The surface that the binder covered on its target, a pyridoxamine 5'-phosphate oxidase family protein from Bdellovibrionales, consisted of one face of a helix, a short strand and the stretch of chain beyond it. The helix displayed nonpolar side chains alongside basic ones, while the strand and what followed mixed acidic residues with methionine, leucine and phenylalanine.

The target sequence was: MKFDHGKIDFLEKTDVLETLERGSIGHLGCFLADEVYVVPITYVFENPYIYSHSKDGKKISMMRKNPQVCIEVEEIYDMFAWRSAIAWGRYEELHGDEAATAMRMLIKKITHQIANGKSSSLEMDFDALFEEAVIYRIHVSKLSGRFEGNLHALRP

The starting design, a 77-residue minibinder, was: SELEELLRRNGGILPVKNLADASRAFIFRYRELKAEGKAEKRRMRYIILFEVIAEYLDPKKDPELIAELRELVAAMR

Predicted structure:
């Protein structure tokens, strides 16, 4: 049996940025009062910002109190072939024109996914999208990434 | 229509398969909110949504839907 076991190594910065740019879902990590909380978010990356939206809830209340957060984004082919990007930054809640601009980016990503048939089980939550959403960004200040396997084989 | 009845029964939540069907559901929801006097709070969000959708739709496949979206945006501005 022949495995090409790639060494786990660090991504170059350009590959980290590319991983963030290509991704649509990441895992947001926040911390408050000895509690670590990790949840998935949909996002748009436009360097140096990660934009997202959320209903009010636990992650929003935590980030309002401690805005230091991270997000992990990954591309997984199998156990021996994957890449992962981590971005650390600061939660910034958006309002007015900045929120409208961010919302346009997020809606463009959603409509692109629908237009390309990537939404076979998508349910549209009109209230989350249109009235009660908190629009926010993460101002990225630090990046790191790792991979296993051949990056070119993962990316034709 | 059957789409309008299904959307009404599901509180505006509908599994959608393509952008044109999603667009019709959003238009229906907006008109429902407008009839209930609830559309003003959401006006800017619907303007953004309809503008973006109109940019993505294929004008050869959905010319009337694009026109409807643009008329709704113009009326809301």
């Amino acid at each position: 049996m022949k495995f090409d076991h790639g060494k786990i190594d660090f991504l170059e910065k350009t590959d980290v940025l590319e991983t963030l740019e290509r991704g649509s879902i990441g895992h947001l990590g926040c911390f408050l009062a000895d509690e670590v909380y990790v949840v998935p978010i949909t996002y748009v990356f436009e360097n140096p910002y990660i934009y997202s939206h959320s209903k009010d809830g636990k992650k929003i209340s935590m980030m309002r109190k401690n805005p230091q957060v991270c997000i992990e984004v990954e591309e997984i082919y199998d156990m021996f072939a994957w890449r992962s990007a981590i971005a650390w930054g600061r939660y910034e809640e958006l309002h007015g024109d900045e929120a409208a601009t961010a919302m346009r980016m997020l809606i463009k990503k959603i409509t692109h996914q629908i237009a390309n048939g990537k939404s076979s089980s998508l349910e549209m939550d009109f209230d989350a999208l249109f009235e009660e959403a908190v629009i926010y960004r993460i101002h990225v200040s630090k990046l790191s990434g790792r991979f296993e396997g051949n990056l070119h084989a993962l990316r034709p | 229509s059957e789409l309008e009845e299904l959307l009404r029964r599901n509180g505006g939540i509908l599994p959608v398969k393509n952008l044109a069907d999603a667009s019709r559901a959003f238009i229906f929801r907006y008109r429902e909110l407008k009839a209930e006097g609830k559309a003003e709070k959401r006006r800017m969000r619907y303007i953004i949504l309809f503008e973006v959708i109109a940019e993505y739709l294929d004008p050869k496949k959905d010319p009337e839907l694009i026109a409807e979206l643009r008329e709704l945006v113009a009326a809301m501005r």

All structures and binding changes described here were predicted by computation, and none was observed in an experiment.

At the start, the binder's third helix laid Ile48, Leu49, Val52 and Tyr56 along the target helix, from Ala100 to Ala115, and its Glu51 formed a salt bridge with target Arg104. The binder's second helix and short strand covered target residues between Leu122 and Phe130. Each trial introduced mutations into the template, meaning the best design up to that point, and was judged against it.

In trial 1, the I48A/L49S variant was predicted to bind less tightly than the template. Binder Ile48 had rested against target Ala100, Met103 and Arg104, and Leu49 against Ile107 and Phe130. The variant could not be placed reliably on the target, so its contacts were unknown. Removing so much nonpolar surface probably undermined the helix pairing, although the loss could not be assigned to either mutation alone.

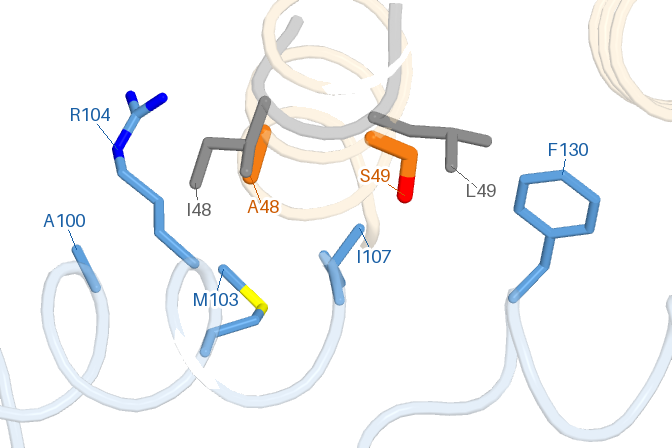
I48A/L49S is shown near target Ala100, Met103, Arg104, Ile107 and Phe130, with old side chains gray, new ones orange and target residues blue. These views use one predicted model apiece and draw its polar contacts as dashes; the text goes by what most predictions agree on, which may be fewer bonds.

With G12A in place in trial 2, the binder was expected to hold the target about as well as before. Gly12, in a binder loop, had grazed target Met124, and alanine made no lasting contact. Several interactions disappeared elsewhere, including the hydrogen bond from binder Tyr56 to target His112, without an evident cost. The template was kept.

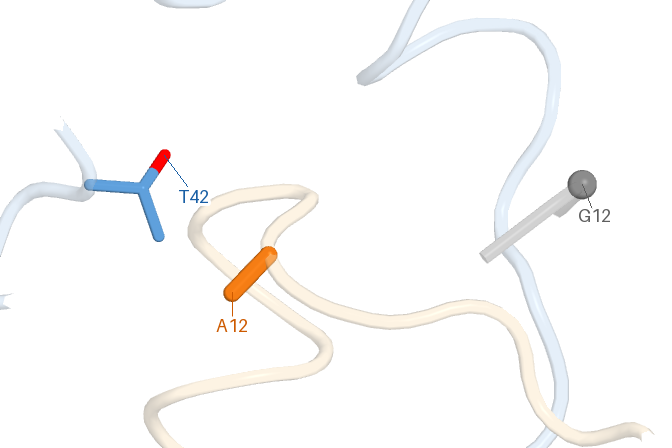
G12A is shown with target Thr42, the old binder overlaid on the new pose.

With L14S, in trial 3, computed binding came out about equal to the template's. At this position in the binder's strand, leucine and serine alike only brushed target Leu122, Glu123 and Met124. A side chain so lightly engaged presumably had little to lose by becoming small and polar.

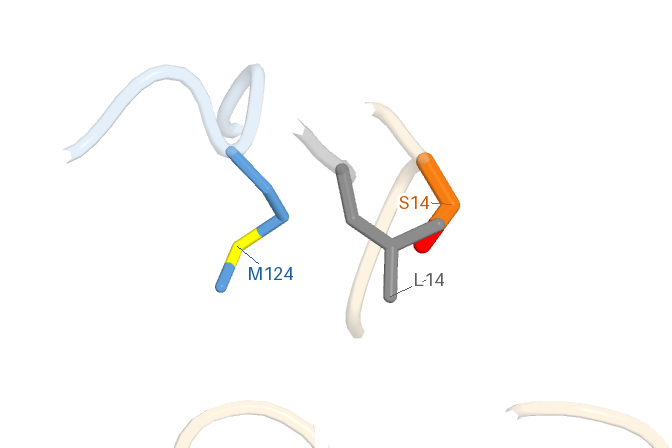
L14S is shown beside target Met124.

The R45H mutation of trial 4 was predicted to be neutral for affinity. From the binder's third helix, Arg45 had touched target Met103, Phe130 and Glu131 and donated hydrogen bonds to the backbone of Phe130 and Ala133. Histidine retained only the contacts with Met103 and Phe130, suggesting that the arginine's polar interactions brought little net benefit.

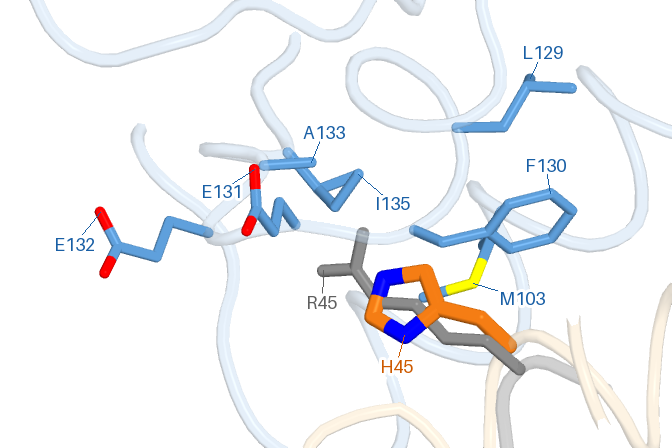
R45H is shown among target Met103, Leu129 through Ala133, and Ile135.

Swapped into the template in trial 5, I13V left modelled binding essentially unchanged. Both residues lay against target Glu123 from the binder's strand. Valine kept the β-branched shape that suits a strand, and the extra carbon of isoleucine appeared dispensable.

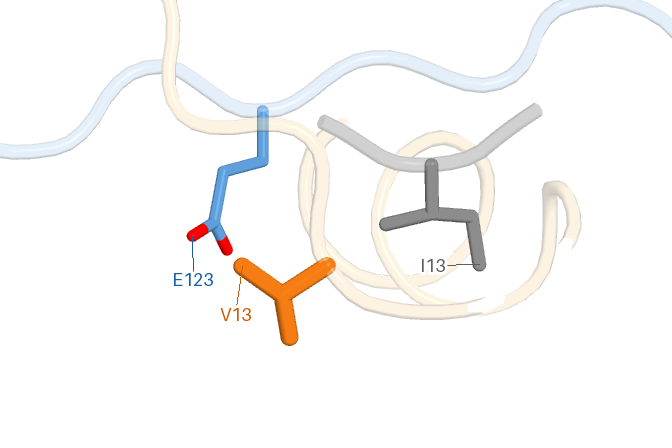
I13V is shown beside target Glu123, the old binder overlaid on the new pose.

Carrying R45N in trial 6, the binder was predicted to outbind the template. Asparagine kept the contact with target Met103 but gave up those with Phe130 and Glu131, along with the arginine's hydrogen bonds. Binder Arg42 came to rest on Phe130, while the backbone bond between binder Val16 and target Leu122 was lost. A compact amide may have suited the space beside the target loop better than either arginine or a histidine ring, though the contacts did not establish this. The variant became the template.

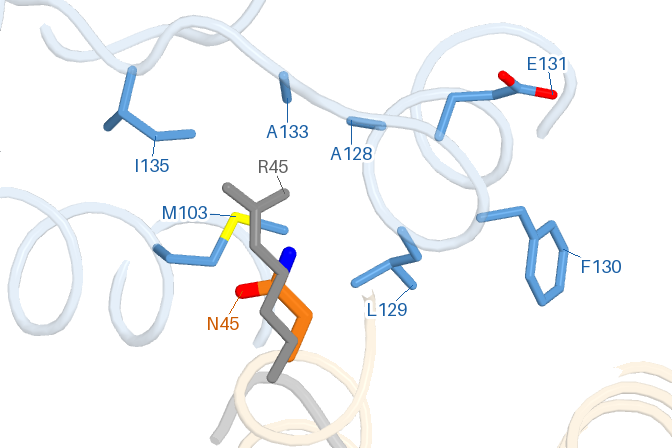
R45N is shown among target Met103, Ala128 through Glu131, Ala133 and Ile135.

In trial 7, the Y56N variant formed a weaker predicted complex than the template. Tyr56, on the binder's third helix, had covered target His112 and Ala115 and hydrogen-bonded to the histidine, whereas asparagine scarcely reached these residues or Thr111. New polar contacts at Phe130 and Glu131 of the target did not compensate. Since the His112 bond had vanished harmlessly in trial 2, the broad aromatic ring was the likelier loss.

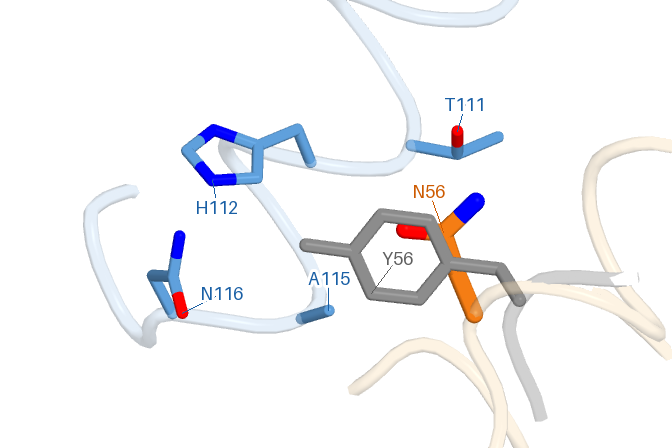
Y56N is shown with target Thr111, His112, Ala115 and Asn116.

With F26L in place in trial 8, the binder was expected to bind worse. Like phenylalanine, leucine projected from the binder's second helix onto target Phe126 and Phe130. Elsewhere, small contacts were gained and the bond between binder Tyr56 and target His112 was lost. The partners of position 26 were unchanged, but a flat ring plausibly fitted two aromatic neighbours better than a smaller, branched side chain.

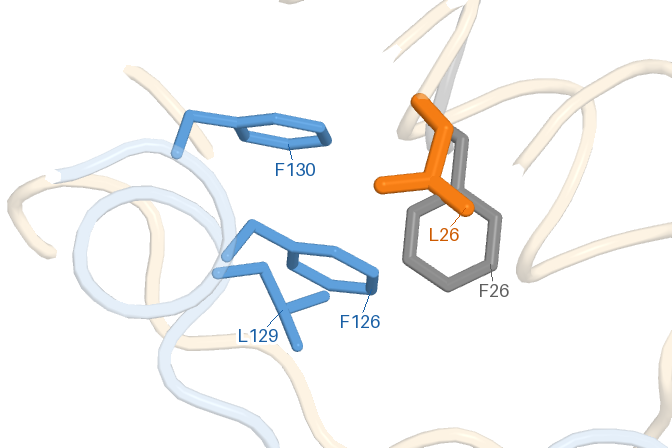
F26L is shown with target Phe126, Leu129 and Phe130.

With I53Y, in trial 9, computed binding came out stronger than the template's. Ile53, on the binder's third helix, had hardly reached target Thr111, and the longer tyrosine settled against it. Binder Leu7 also met target Phe126, Gly12 formed a backbone hydrogen bond with that residue, and Ile13 met target Asp125, while Tyr56 lost its His112 bond and Ala115 contact. The ring probably filled spare room, with closer engagement around the strand perhaps contributing. I53Y joined R45N in the template.

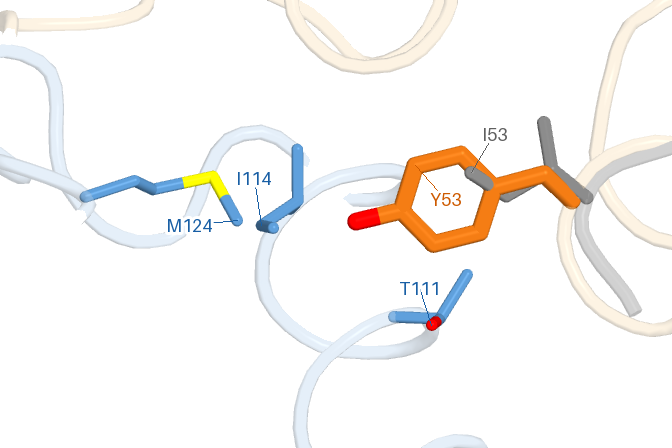
I53Y is shown with target Thr111, Ile114 and Met124.

The V52A mutation of trial 10 greatly reduced predicted affinity. Val52, in the middle of the contact face of the binder's third helix, had nestled among target Ile107, Lys108 and Thr111, and alanine made only glancing contact with them. With no changes in contacts elsewhere, the likely cause was a cavity between the helices where valine's methyl groups had been.

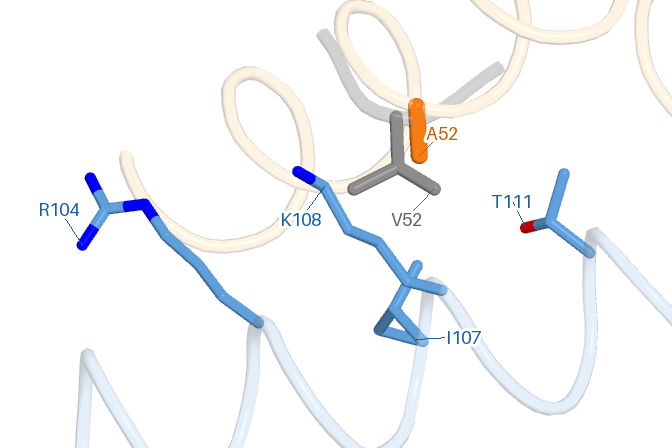
V52A is shown with target Arg104, Ile107, Lys108 and Thr111.

Introduced in trial 11, L14V did not appreciably alter modelled binding. In this template, binder Leu14 made a backbone hydrogen bond with target Met124 and touched Phe126, and valine preserved both. As with the earlier serine, side-chain identity seemed to matter little here, so leucine stayed.

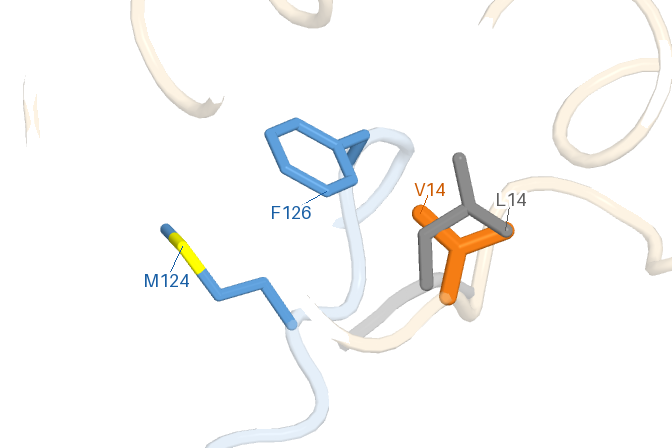
L14V is shown with target Met124 and Phe126.

Carrying L19V/L49A in trial 12, the binder was predicted to underperform the template. In the binder's second helix, Val19 kept the leucine's contacts with target Thr111 and Ile114 and added Ala115. In the third, Ala49 still met target Ile107 but exchanged Leu129 for Phe130. Smaller side chains probably filled these sites less completely. Both weakened variants that shortened Leu49 also carried another mutation, so its own share remained unresolved.

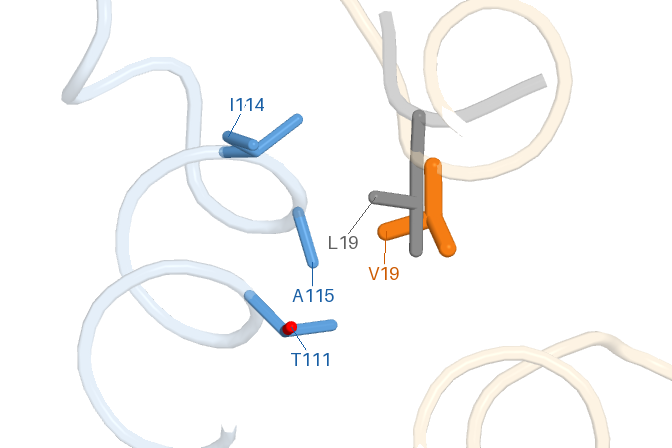
L19V is shown with target Thr111, Ile114 and Ala115.

In trial 13, the E2R/N18D variant was computed to bind less tightly than the template. Position 2, in the binder's first helix, stayed clear of the target with either residue, and loop position 18 skimmed target Ile114 as either asparagine or aspartate. Binder Tyr56 even regained target Ala115. The contacts did not explain the decline.

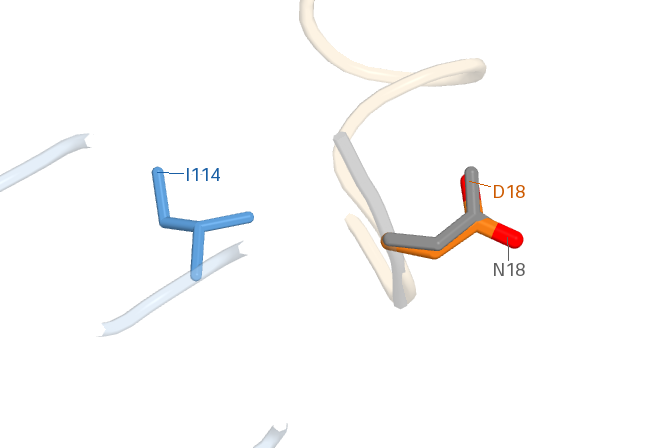
N18D is shown beside target Ile114.

With A20P/A25G in place in trial 14, the binder was expected to bind better. Both positions lay in its second helix. Position 20 was away from the target before and after, while glycine largely surrendered the contact of Ala25 with target Phe126. Binder Arg29 now leaned on Phe126, Lys38 reached target Phe130, and Arg42 formed a salt bridge with target Glu132, although Leu14 left Phe126 and Tyr46 left Phe130. Proline may have steadied the start of the helix, or glycine may have made room for Phe126, but neither was tested alone. Both passed into the template.

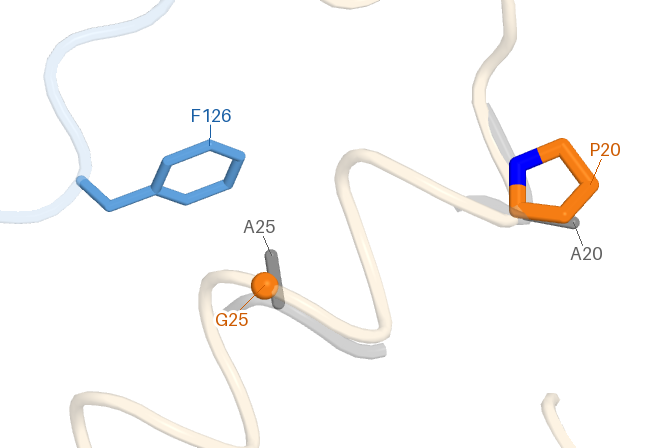
A20P/A25G is shown with target Phe126.

With E51M, in trial 15, predicted binding came out far weaker than the template's. Glu51, on the binder's third helix, had formed a salt bridge with target Arg104, which methionine merely brushed. Binder Leu33 and Lys38 also withdrew from target Phe130, though Asn45 gained it, and Arg42 no longer lay against Glu132. A neutral side chain of similar length evidently could not replace the carboxylate, which pointed to charge pairing.

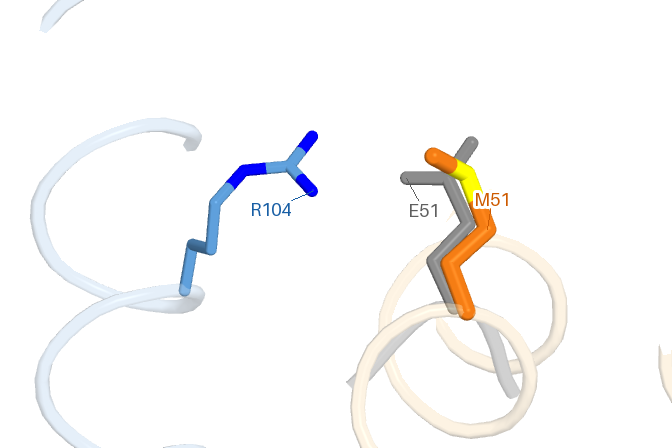
E51M is shown beside target Arg104.

The Y46F mutation of trial 16 lowered predicted affinity. Tyr46, on the binder's third helix, had rested on target Leu129, and phenylalanine met Phe130 instead. Binder Leu14, Leu19 and Phe26 gained nonpolar contacts, but Lys38 lost target Phe130 and Arg42 lost its salt bridge with Glu132. The hydroxyl had no identified bond to the target, so it may have acted indirectly, by orienting the ring beside the loop.

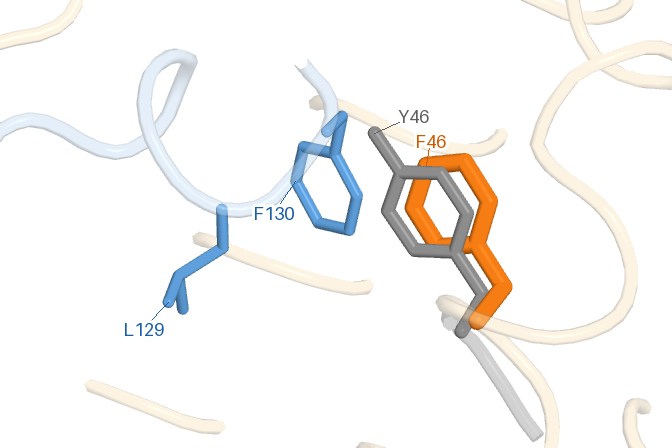
Y46F is shown with target Leu129 and Phe130.

The best design overall was therefore that of trial 14, carrying A20P/A25G/R45N/I53Y. It was predicted to bind far better than the starting design, through a confidently modelled interface.

Its sequence was: SELEELLRRNGGILPVKNLPDASRGFIFRYRELKAEGKAEKRRMNYIILFEVYAEYLDPKKDPELIAELRELVAAMR

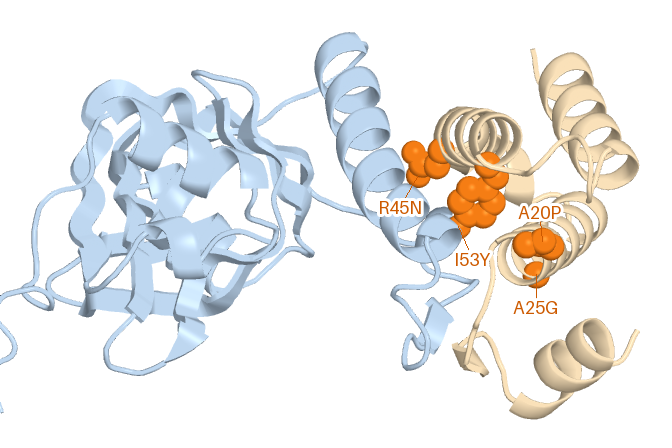
The whole final complex is shown with the target pale blue, the binder pale orange and the side chains that differ from the start as orange spheres.

Along the target helix, the predictions favored above all a valine-sized nonpolar side chain at binder position 52 and an acid at 51, facing target Arg104. They also favored tyrosines at 53 and 56, against target Thr111 and His112, and full-sized aliphatic residues at 19, 48 and 49, though these three were tested only in pairs. Near target Phe126, Leu129 and Phe130, they preferred phenylalanine at binder position 26, tyrosine at 46 and a compact asparagine at 45, together with the pairing of Pro20 and Gly25. The binder's strand and flanking loops were held by backbone hydrogen bonds and tolerated the substitutions tried at 12, 13 and 14. The changes to avoid, by these predictions, were shrinking the nonpolar face between the helices, replacing the rings at 26 and 56 with smaller groups, removing the Tyr46 hydroxyl and leaving target Arg104 without its acidic partner.